# A minibinder against RecX, change by change

The starting design was a helical minibinder of 79 residues, set against the regulatory protein RecX from a Planctomycetota bacterium, or possibly one domain of it. Every structure and binding effect below was predicted by computer, and none was measured.

Target sequence: MASEAEIRLGRLVVERGLCTQAQVVAALNERNEDPAGPELGERLVAKGYFSAYVLAELRRVLERGADGSPLRPRHEASTERNISLGSAREAIARECLNEAKARLEDDRAAALQEIRRLAEEFDDTDSGAEARALLDELGAP

Starting binder: SLLEEIKNKVSYNSAPFIAELFSELYRALRKGDIKLARRILRMIERNMIVMVKVGFIAGELSDEEFKDLIKRVKKELRQ

The predicted pose of the binder on its target:
């Protein structure tokens, strides 16, 4: 059975335009048929409607509303807005490397071409260095 | 720019990271690496949408502003 907090989360995500009512209802039905499984919020993240980071923010909103206090937007939350995402080059290289590694079994030549490109063009990233090491391991420099 | 407009409306700030993604996009396009450029475009869209969604959840955007910004992010990046 979905909790009161989960029902309030469902209403909030519809109010904020993150999900439609139909999407939330479908996830609630799945939740009720699998009560040992993930809660509503985690199910909505798994379906791709919003990230786990957004889920954490939604839960903070609900906790503040449960205290009866209205939200105080920028003034009260300013310190949590400085979230570091790391280097863009590192993020790009990591996604490319993960995809290329997944392709090694299905299309080795294409995967190796992408790994070589990463080792050469993203050599300033941890993922680029990993790509170089992988080429050495596979005997494909 | 749309990124500056979003940055000025919301407290969650990934604009420097997104600016780096744009720089890498232009580098990929100069090299003719269209597959990489498309991946970087998807990363830019995702990150701009996160900024808008977090700002909306924090109560920093009206329903109308949220809908408008999401629509404009997707439209601008659909090339």
């Amino acid at each position: 059975m979905a909790s009161e907090a989960e029902i309030r989360l469902g209403r909030l995500v519809v109010e904020r335009g993150l999900c439609t009512q139909a999407q939330v209802v479908a996830a609630l039905n799945e939740r009720n048929e699998d009560p040992a499984g993930p809660e509503l919020g985690e199910r909505l993240v798994a379906k791709g409607y919003f990230s786990a980071y957004v889920l954490a923010e939604l839960r903070r909103v609900l906790e503040r509303g449960a205290d009866g206090s209205p939200l105080r937007p920028r003034h009260e939350a300013s310190t949590e807005r400085n979230i570091s995402l790391g280097s863009a080059r590192e993020a790009i290289a990591r996604e490319c490397l993960n995809e290329a590694k997944a392709r090694l079994e299905d299309d080795r030549a294409a995967a190796l071409q992408e790994i070589r490109r990463l080792a050469e063009e993203f050599d300033d990233t941890d993922s680029g260095a990993e790509a170089r090491a992988l080429l050495d391991e596979l005997g494909a420099p | 720019s749309l990124l500056e407009e979003i940055k000025n409306k919301v407290s969650y700030n990934s604009a420097p990271f997104i600016a780096e993604l744009f720089s890498e996009l232009y580098r990929a396009l100069r090299k003719g690496d269209i597959k990489l450029a498309r991946r970087i475009l998807r990363m830019i869209e995702r990150n701009m949408i996160v900024m808008v969604k977090v700002g909306f959840i924090a109560g920093e955007l009206s329903d109308e502003e949220f809908k408008d910004l999401i629509k404009r992010v997707k439209k601008e990046l659909r090339q």

The binder sat with helices 2 and 3 against a target helix. Its F17, L21, I40 and M43 covered a nonpolar patch formed by target A88, A91 and I92, with F17 also reaching the adjoining loop. Salt bridges ringed the patch, including binder E24 to target R89 and binder R39 to target E99.

Changes always refer to the binder. Each mutant was built on the best design so far, called the current lead, and compared with it.

## The central patch and its charged rim

The first mutant was D33R+I40V+I57L. D33, in a loop, paired with target R117 near the like charge of E121. In helix 3, I40 lay against target I92, while I57 had no stable partner. As a variant of the starting design, this was predicted to be an equally effective binder, and it was not kept. In a shifted pose, R33 paired with E121 and faced R117, V40 still met I92, and the L57 backbone hydrogen-bonded to target R16. The charge reversal probably just traded one attraction and one repulsion for another.

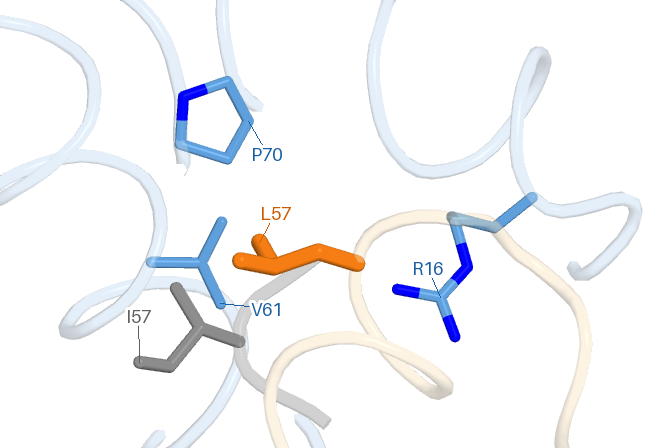
The I57L site near target R16, V61 and P70, with the old side chain in gray, the new one in orange and target residues in blue. Dashes in these pictures mark polar contacts in a single prediction; the description keeps to bonds found in a majority of the models.

R46K altered a helix 3 arginine that formed a salt bridge with target E95. On the prediction, I'd call it a loser for binding. The lysine found no lasting partner and the binder docked differently. Keeping the charge did not preserve the contact, though the missing bridge need not have been the cause of the loss.

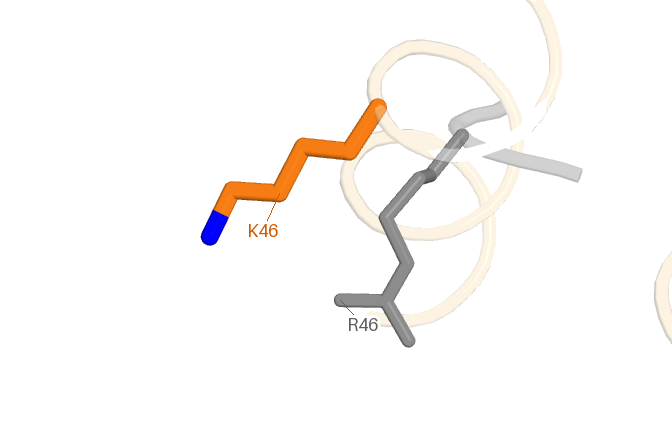
The R46K site in overlay, with no target residue near enough to draw.

M43K replaced a helix 3 methionine that rested on target A91, I92 and E95. Its computed affinity was far lower than the current lead's, and no reliable binding mode emerged. Even with E95 nearby, burying a charge against alanine and isoleucine was probably too costly.

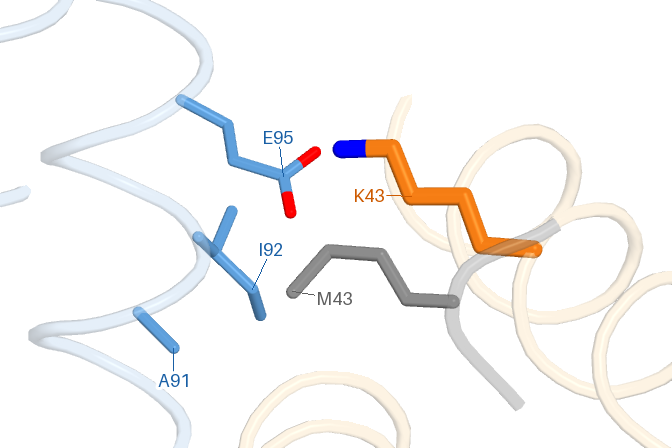
The M43K site, overlaid beside target A91, I92 and E95.

F17L+R39D+F66I involved three helices. F17 spanned target L85 through A88 and A91; R39 lay on target E95 and C96 and paired with E99; F66, in helix 4, had no regular contact. With these changes, the binder was predicted to grip far worse, and its placement became uncertain. An aspartate facing two glutamates was one suspect and the smaller side chain at 17 another.

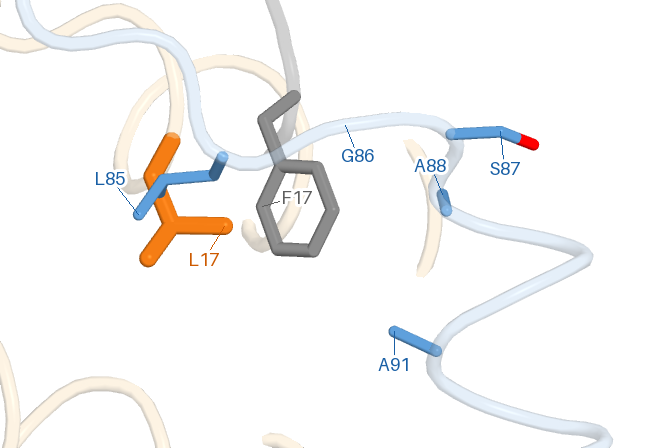
The F17L site, overlaid near target L85, G86, S87, A88 and A91.

## The far end of helix 3

F17L+R46K+F56Q altered the ring beside target A88, the arginine paired with target E95, and F56, which had no consistent target contact. This mutant was modelled as a weaker binder, with no dependable pose. R46K had already been unfavorable alone, so the result said little about F17L.

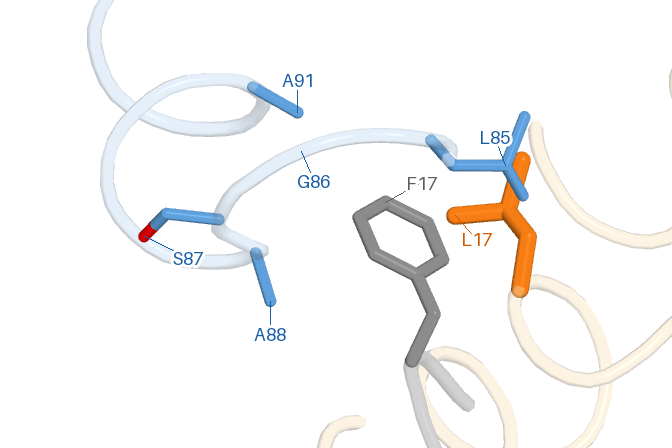
An overlay of F17L beside the target stretch from L85 to A88, along with A91.

F56Q was then made alone, at that same unpartnered position late in helix 3. I'd call it a predicted loser for binding. The model could not settle on a placement. The starting contacts did not explain this, although a large nonpolar side chain might have supported the fold or an alternative way of docking.

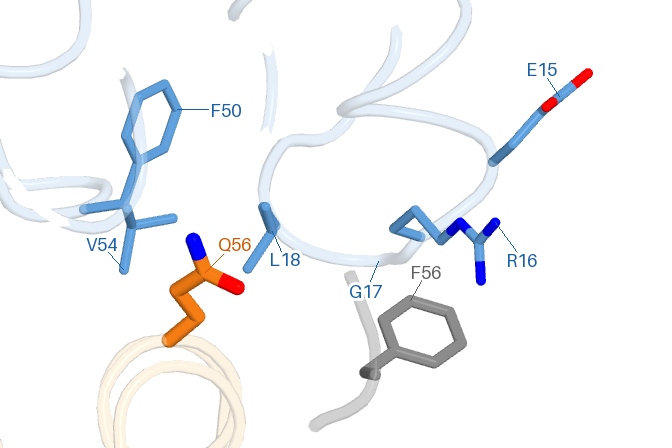
The F56Q site, overlaid near target E15, R16, G17, L18, F50 and V54.

K53M changed a nearby lysine that also lacked a steady partner. Its affinity, as computed, was higher, and it became the current lead. M53 nestled against target I7 and L28, on a second nonpolar patch. Methionine has about the reach of lysine without the charge, which likely suited that surface. In this model, binder helix 4 also lay against the target's first helix.

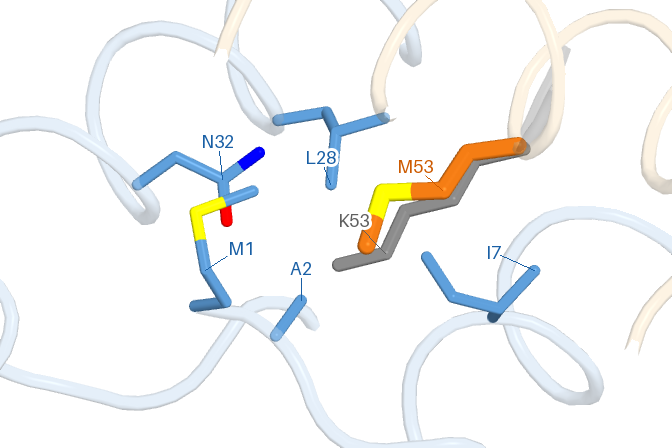
The K53M site in overlay, with target M1, A2, I7, L28 and N32.

## Helix 2, the loop before it, and helix 4

In L21M+N47D+D63H, the old L21 sat on target A88 and I92, and N47 in helix 3 grazed target L85. D63, in helix 4, paired with target R8, touched G68 and lay near the like charge of E4. With these changes, the binder was expected to grip worse. The pose moved, M21 only brushed A88, and D47 and H63 lost contact. Binder R46 and I49 also left target M1, and M53 left I7. Poorer packing and the lost salt bridge could both have contributed.

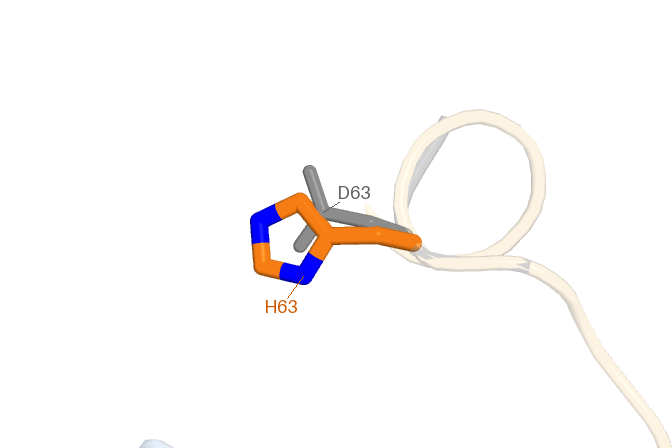
The D63H site in overlay, with no target residue within drawing range.

F17W+L21M changed two helix 2 residues that shared target A88, with F17 extending to L85 and L21 to I92. As a variant of the current lead, it was a far weaker binder in the prediction, and no trustworthy complex was found. Tryptophan may have been too bulky for this close fit, or methionine a poor match for leucine's branched shape; neither was tested alone.

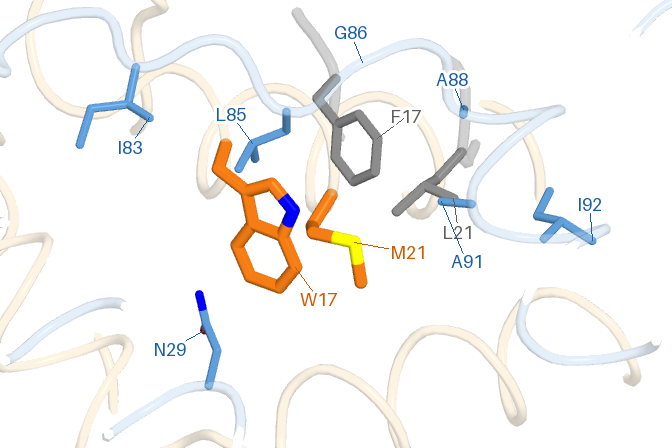
An overlay of F17W+L21M among target I83, L85, G86, A88, A91 and I92.

S14G removed a small side chain, in the loop before helix 2, that lightly touched target L85. Going by the model, I'd call it a heavy loser for binding. The binder shifted, leaving G14 skimming target Q21 and A22. Binder K31 gained a salt bridge to target E121, while R46 lost target M1. So light a contact hardly accounted for the size of the drop; glycine may also have made the loop too flexible.

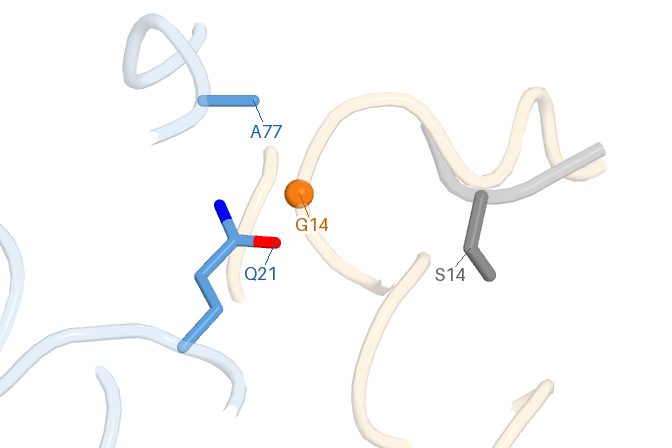
The S14G site in overlay, with target Q21 and A77.

Next came S11N+A58K+F66D. S11, in the same loop, lay against target R81 and hydrogen-bonded to it. A58, in helix 3, just reached target Q21, and F66 now rested on target I7. The predicted affinity was far lower. All three new residues were out of contact in a displaced pose, and binder F17 lost target L85 and G86, although binder K31 and R39 gained contacts at the rim. Aspartate beside target I7 and E4 was a plausible mismatch, but the blame could not be divided.

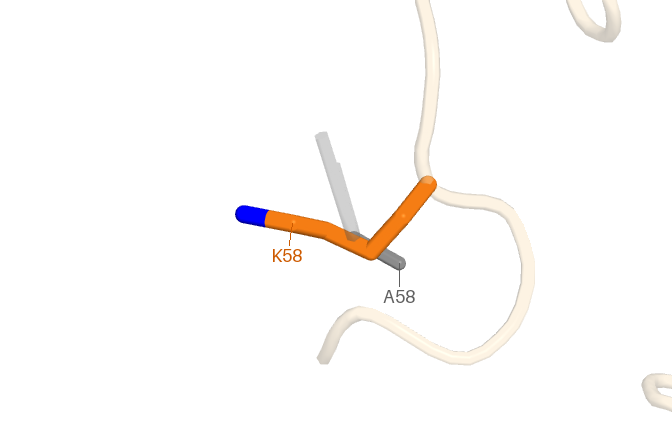
The A58K site in overlay, with no target residue close enough to show.

N47D+D63R returned to the asparagine near target L85 and the aspartate paired with target R8. With this pair, the binder gripped worse in the model. Neither new residue held a contact, and the shifted binder again let go of target M1 and I7, while its K31 reached target E121. Arginine at 63 would be expected to repel R8. However, both mutants at 63 also carried N47D, so charge beside L85 remained an alternative explanation.

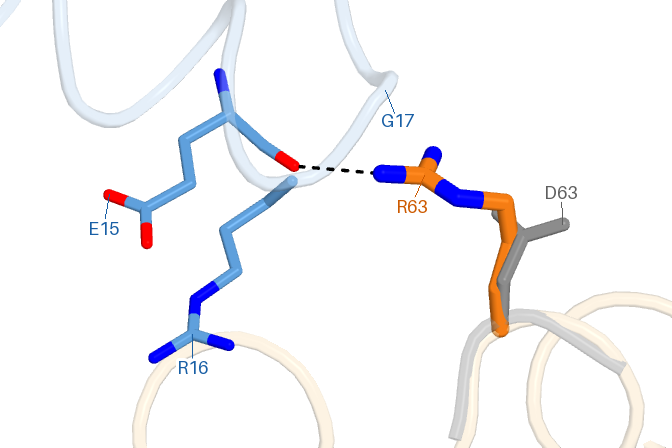
The D63R site in overlay, near target E15, R16 and G17.

R46I+K67R changed two basic residues. R46 touched target M1 and paired with E95, while K67, in helix 4, paired with target E4 near the like charge of R8. The mutant was computed to be an equally effective binder and was set aside. I46 only grazed M1. R67 kept the same charge relationships and added packing against E4, as did binder F66. Either those gains offset the lost bridge to E95, or that bridge mattered less than R46K had suggested.

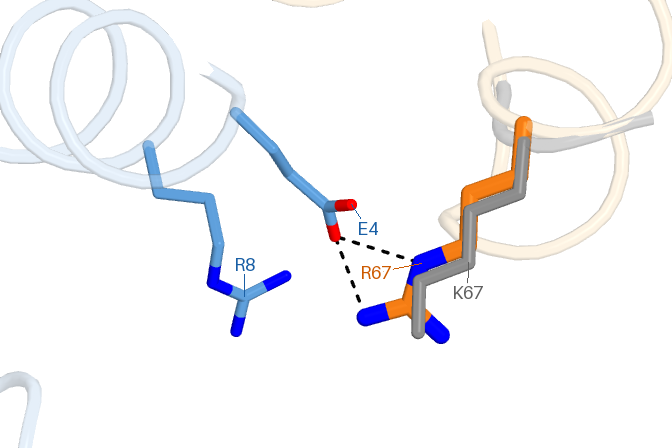
The K67R site, with target E4 and R8.

## The loop and the length of helix 3

S14I+R39K altered the serine at the edge of target L85 and the arginine that touched target C96 and paired with E99. I'd call it a predicted winner for binding, and it became the current lead, with M53 retained. K39 kept both contacts, while I14 settled onto target I83 and L85. Binder N13 gained hydrogen bonds to target N82 and the I83 backbone, and binder Y12 reached target V25, though F17 lost target G86. A branched nonpolar side chain probably anchored the two loops together.

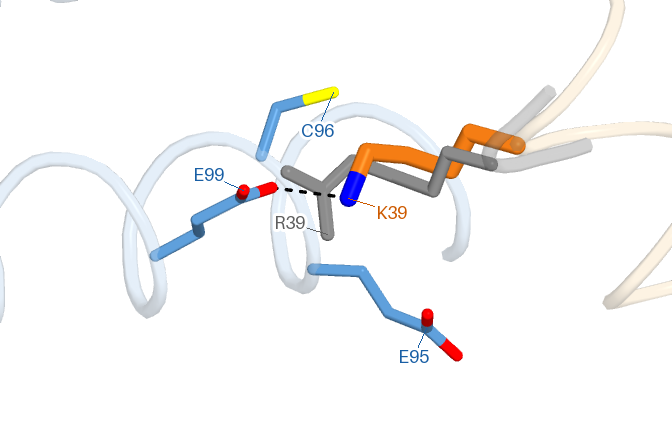
The R39K site, with target E95, C96 and E99.

In R27M+M53Q, the old R27 of helix 2 sat near the like charge of target R89, and M53 covered target M1, I7 and L28. Affinity, by the calculation, was far lower. M27 had no partner and Q53 kept only I7. As the pose moved, binder N47 and V50 picked up target N29 and L28, but Y12 and N13 lost contacts. Like the original lysine, polar glutamine seemed to suit this patch less than methionine, although R27M could have shared the responsibility.

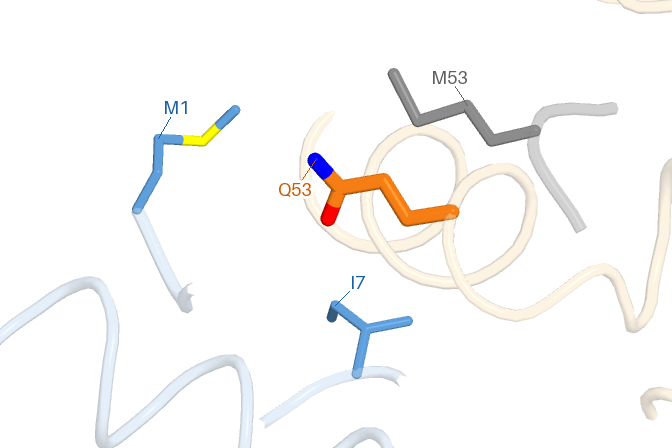
The M53Q site in overlay, with target M1 and I7.

K39R restored arginine where lysine touched target C96 and paired with E99. With it, the binder was predicted to grip about the same, so K39 stayed. R39 bridged to both E95 and E99, and binder L36 met target F122, without a clear benefit. Since either basic residue served, the earlier gain was most likely due to S14I.

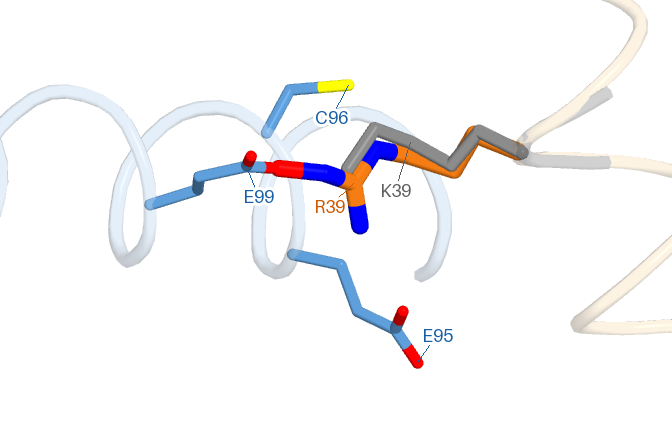
The K39R site, with target E95, C96 and E99.

L25Y+V50F+F66H spread across three helices. L25, in helix 2, had no regular target contact; V50, in helix 3, lightly touched target M1, N29 and N32; and F66 rested on target I7. As a variant of the current lead, this was a stronger binder in the model, and it was kept. Y25 remained unpartnered, F50 lay across target V25 and L28, and H66 hydrogen-bonded to target E4. Binder A58 gained packing on target Q21 and the F56 backbone bonded to target R11, while I49 left target M1 and M53 left L28. The larger ring at 50 plausibly filled space that valine could not, but no change was isolated.

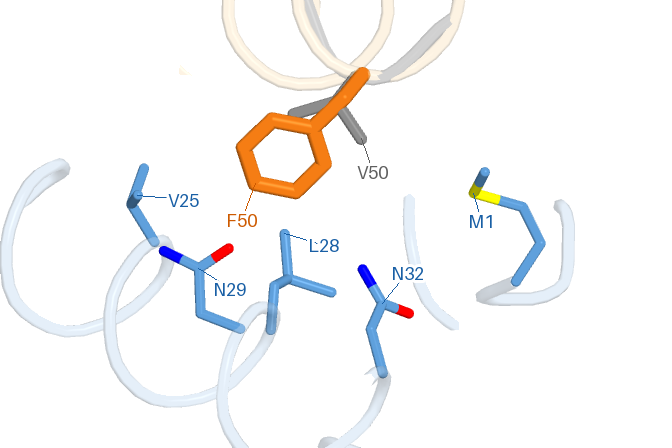
The V50F site, with target M1, V25, L28, N29 and N32.

## The whole interface

That last mutant was the best design overall, carrying S14I, L25Y, R39K, V50F, K53M and F66H. It was predicted to bind far better than the start, with a confidently modelled interface.

Final binder: SLLEEIKNKVSYNIAPFIAELFSEYYRALRKGDIKLARKILRMIERNMIFMVMVGFIAGELSDEEHKDLIKRVKKELRQ

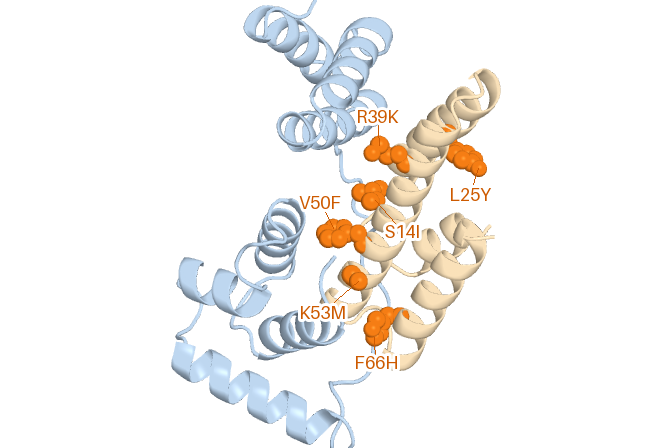
The final complex, with the target in pale blue, the binder in pale orange and the changed side chains as orange spheres.

The predictions favored a binder that covered two nonpolar patches and held the loop beside one of them. Over target A88, A91 and I92, they favored retaining binder F17, L21 and M43, with a small branched residue at 40. Over target I7, V25 and L28, they favored methionine at 53 and, less certainly, phenylalanine at 50, with F56 and I57 continuing the surface toward target R11. Against target I83 and L85, they favored isoleucine at 14, beside the backbone hydrogen bonds of binder S11 and N13.

At the rim, the favored designs had lysine or arginine at 39 facing target E99 and aspartate at 63 facing target R8, and the best had histidine at 66 bonded to target E4. The clearest things to avoid were lysine at 43 or 46, glycine at 14 and glutamine at 56. Combined changes also cautioned against acidic residues at 39, 47 and 66, glutamine at 53, and losing the acid at 63. Overall, the predictions rewarded fuller nonpolar packing more than rearranged salt bridges.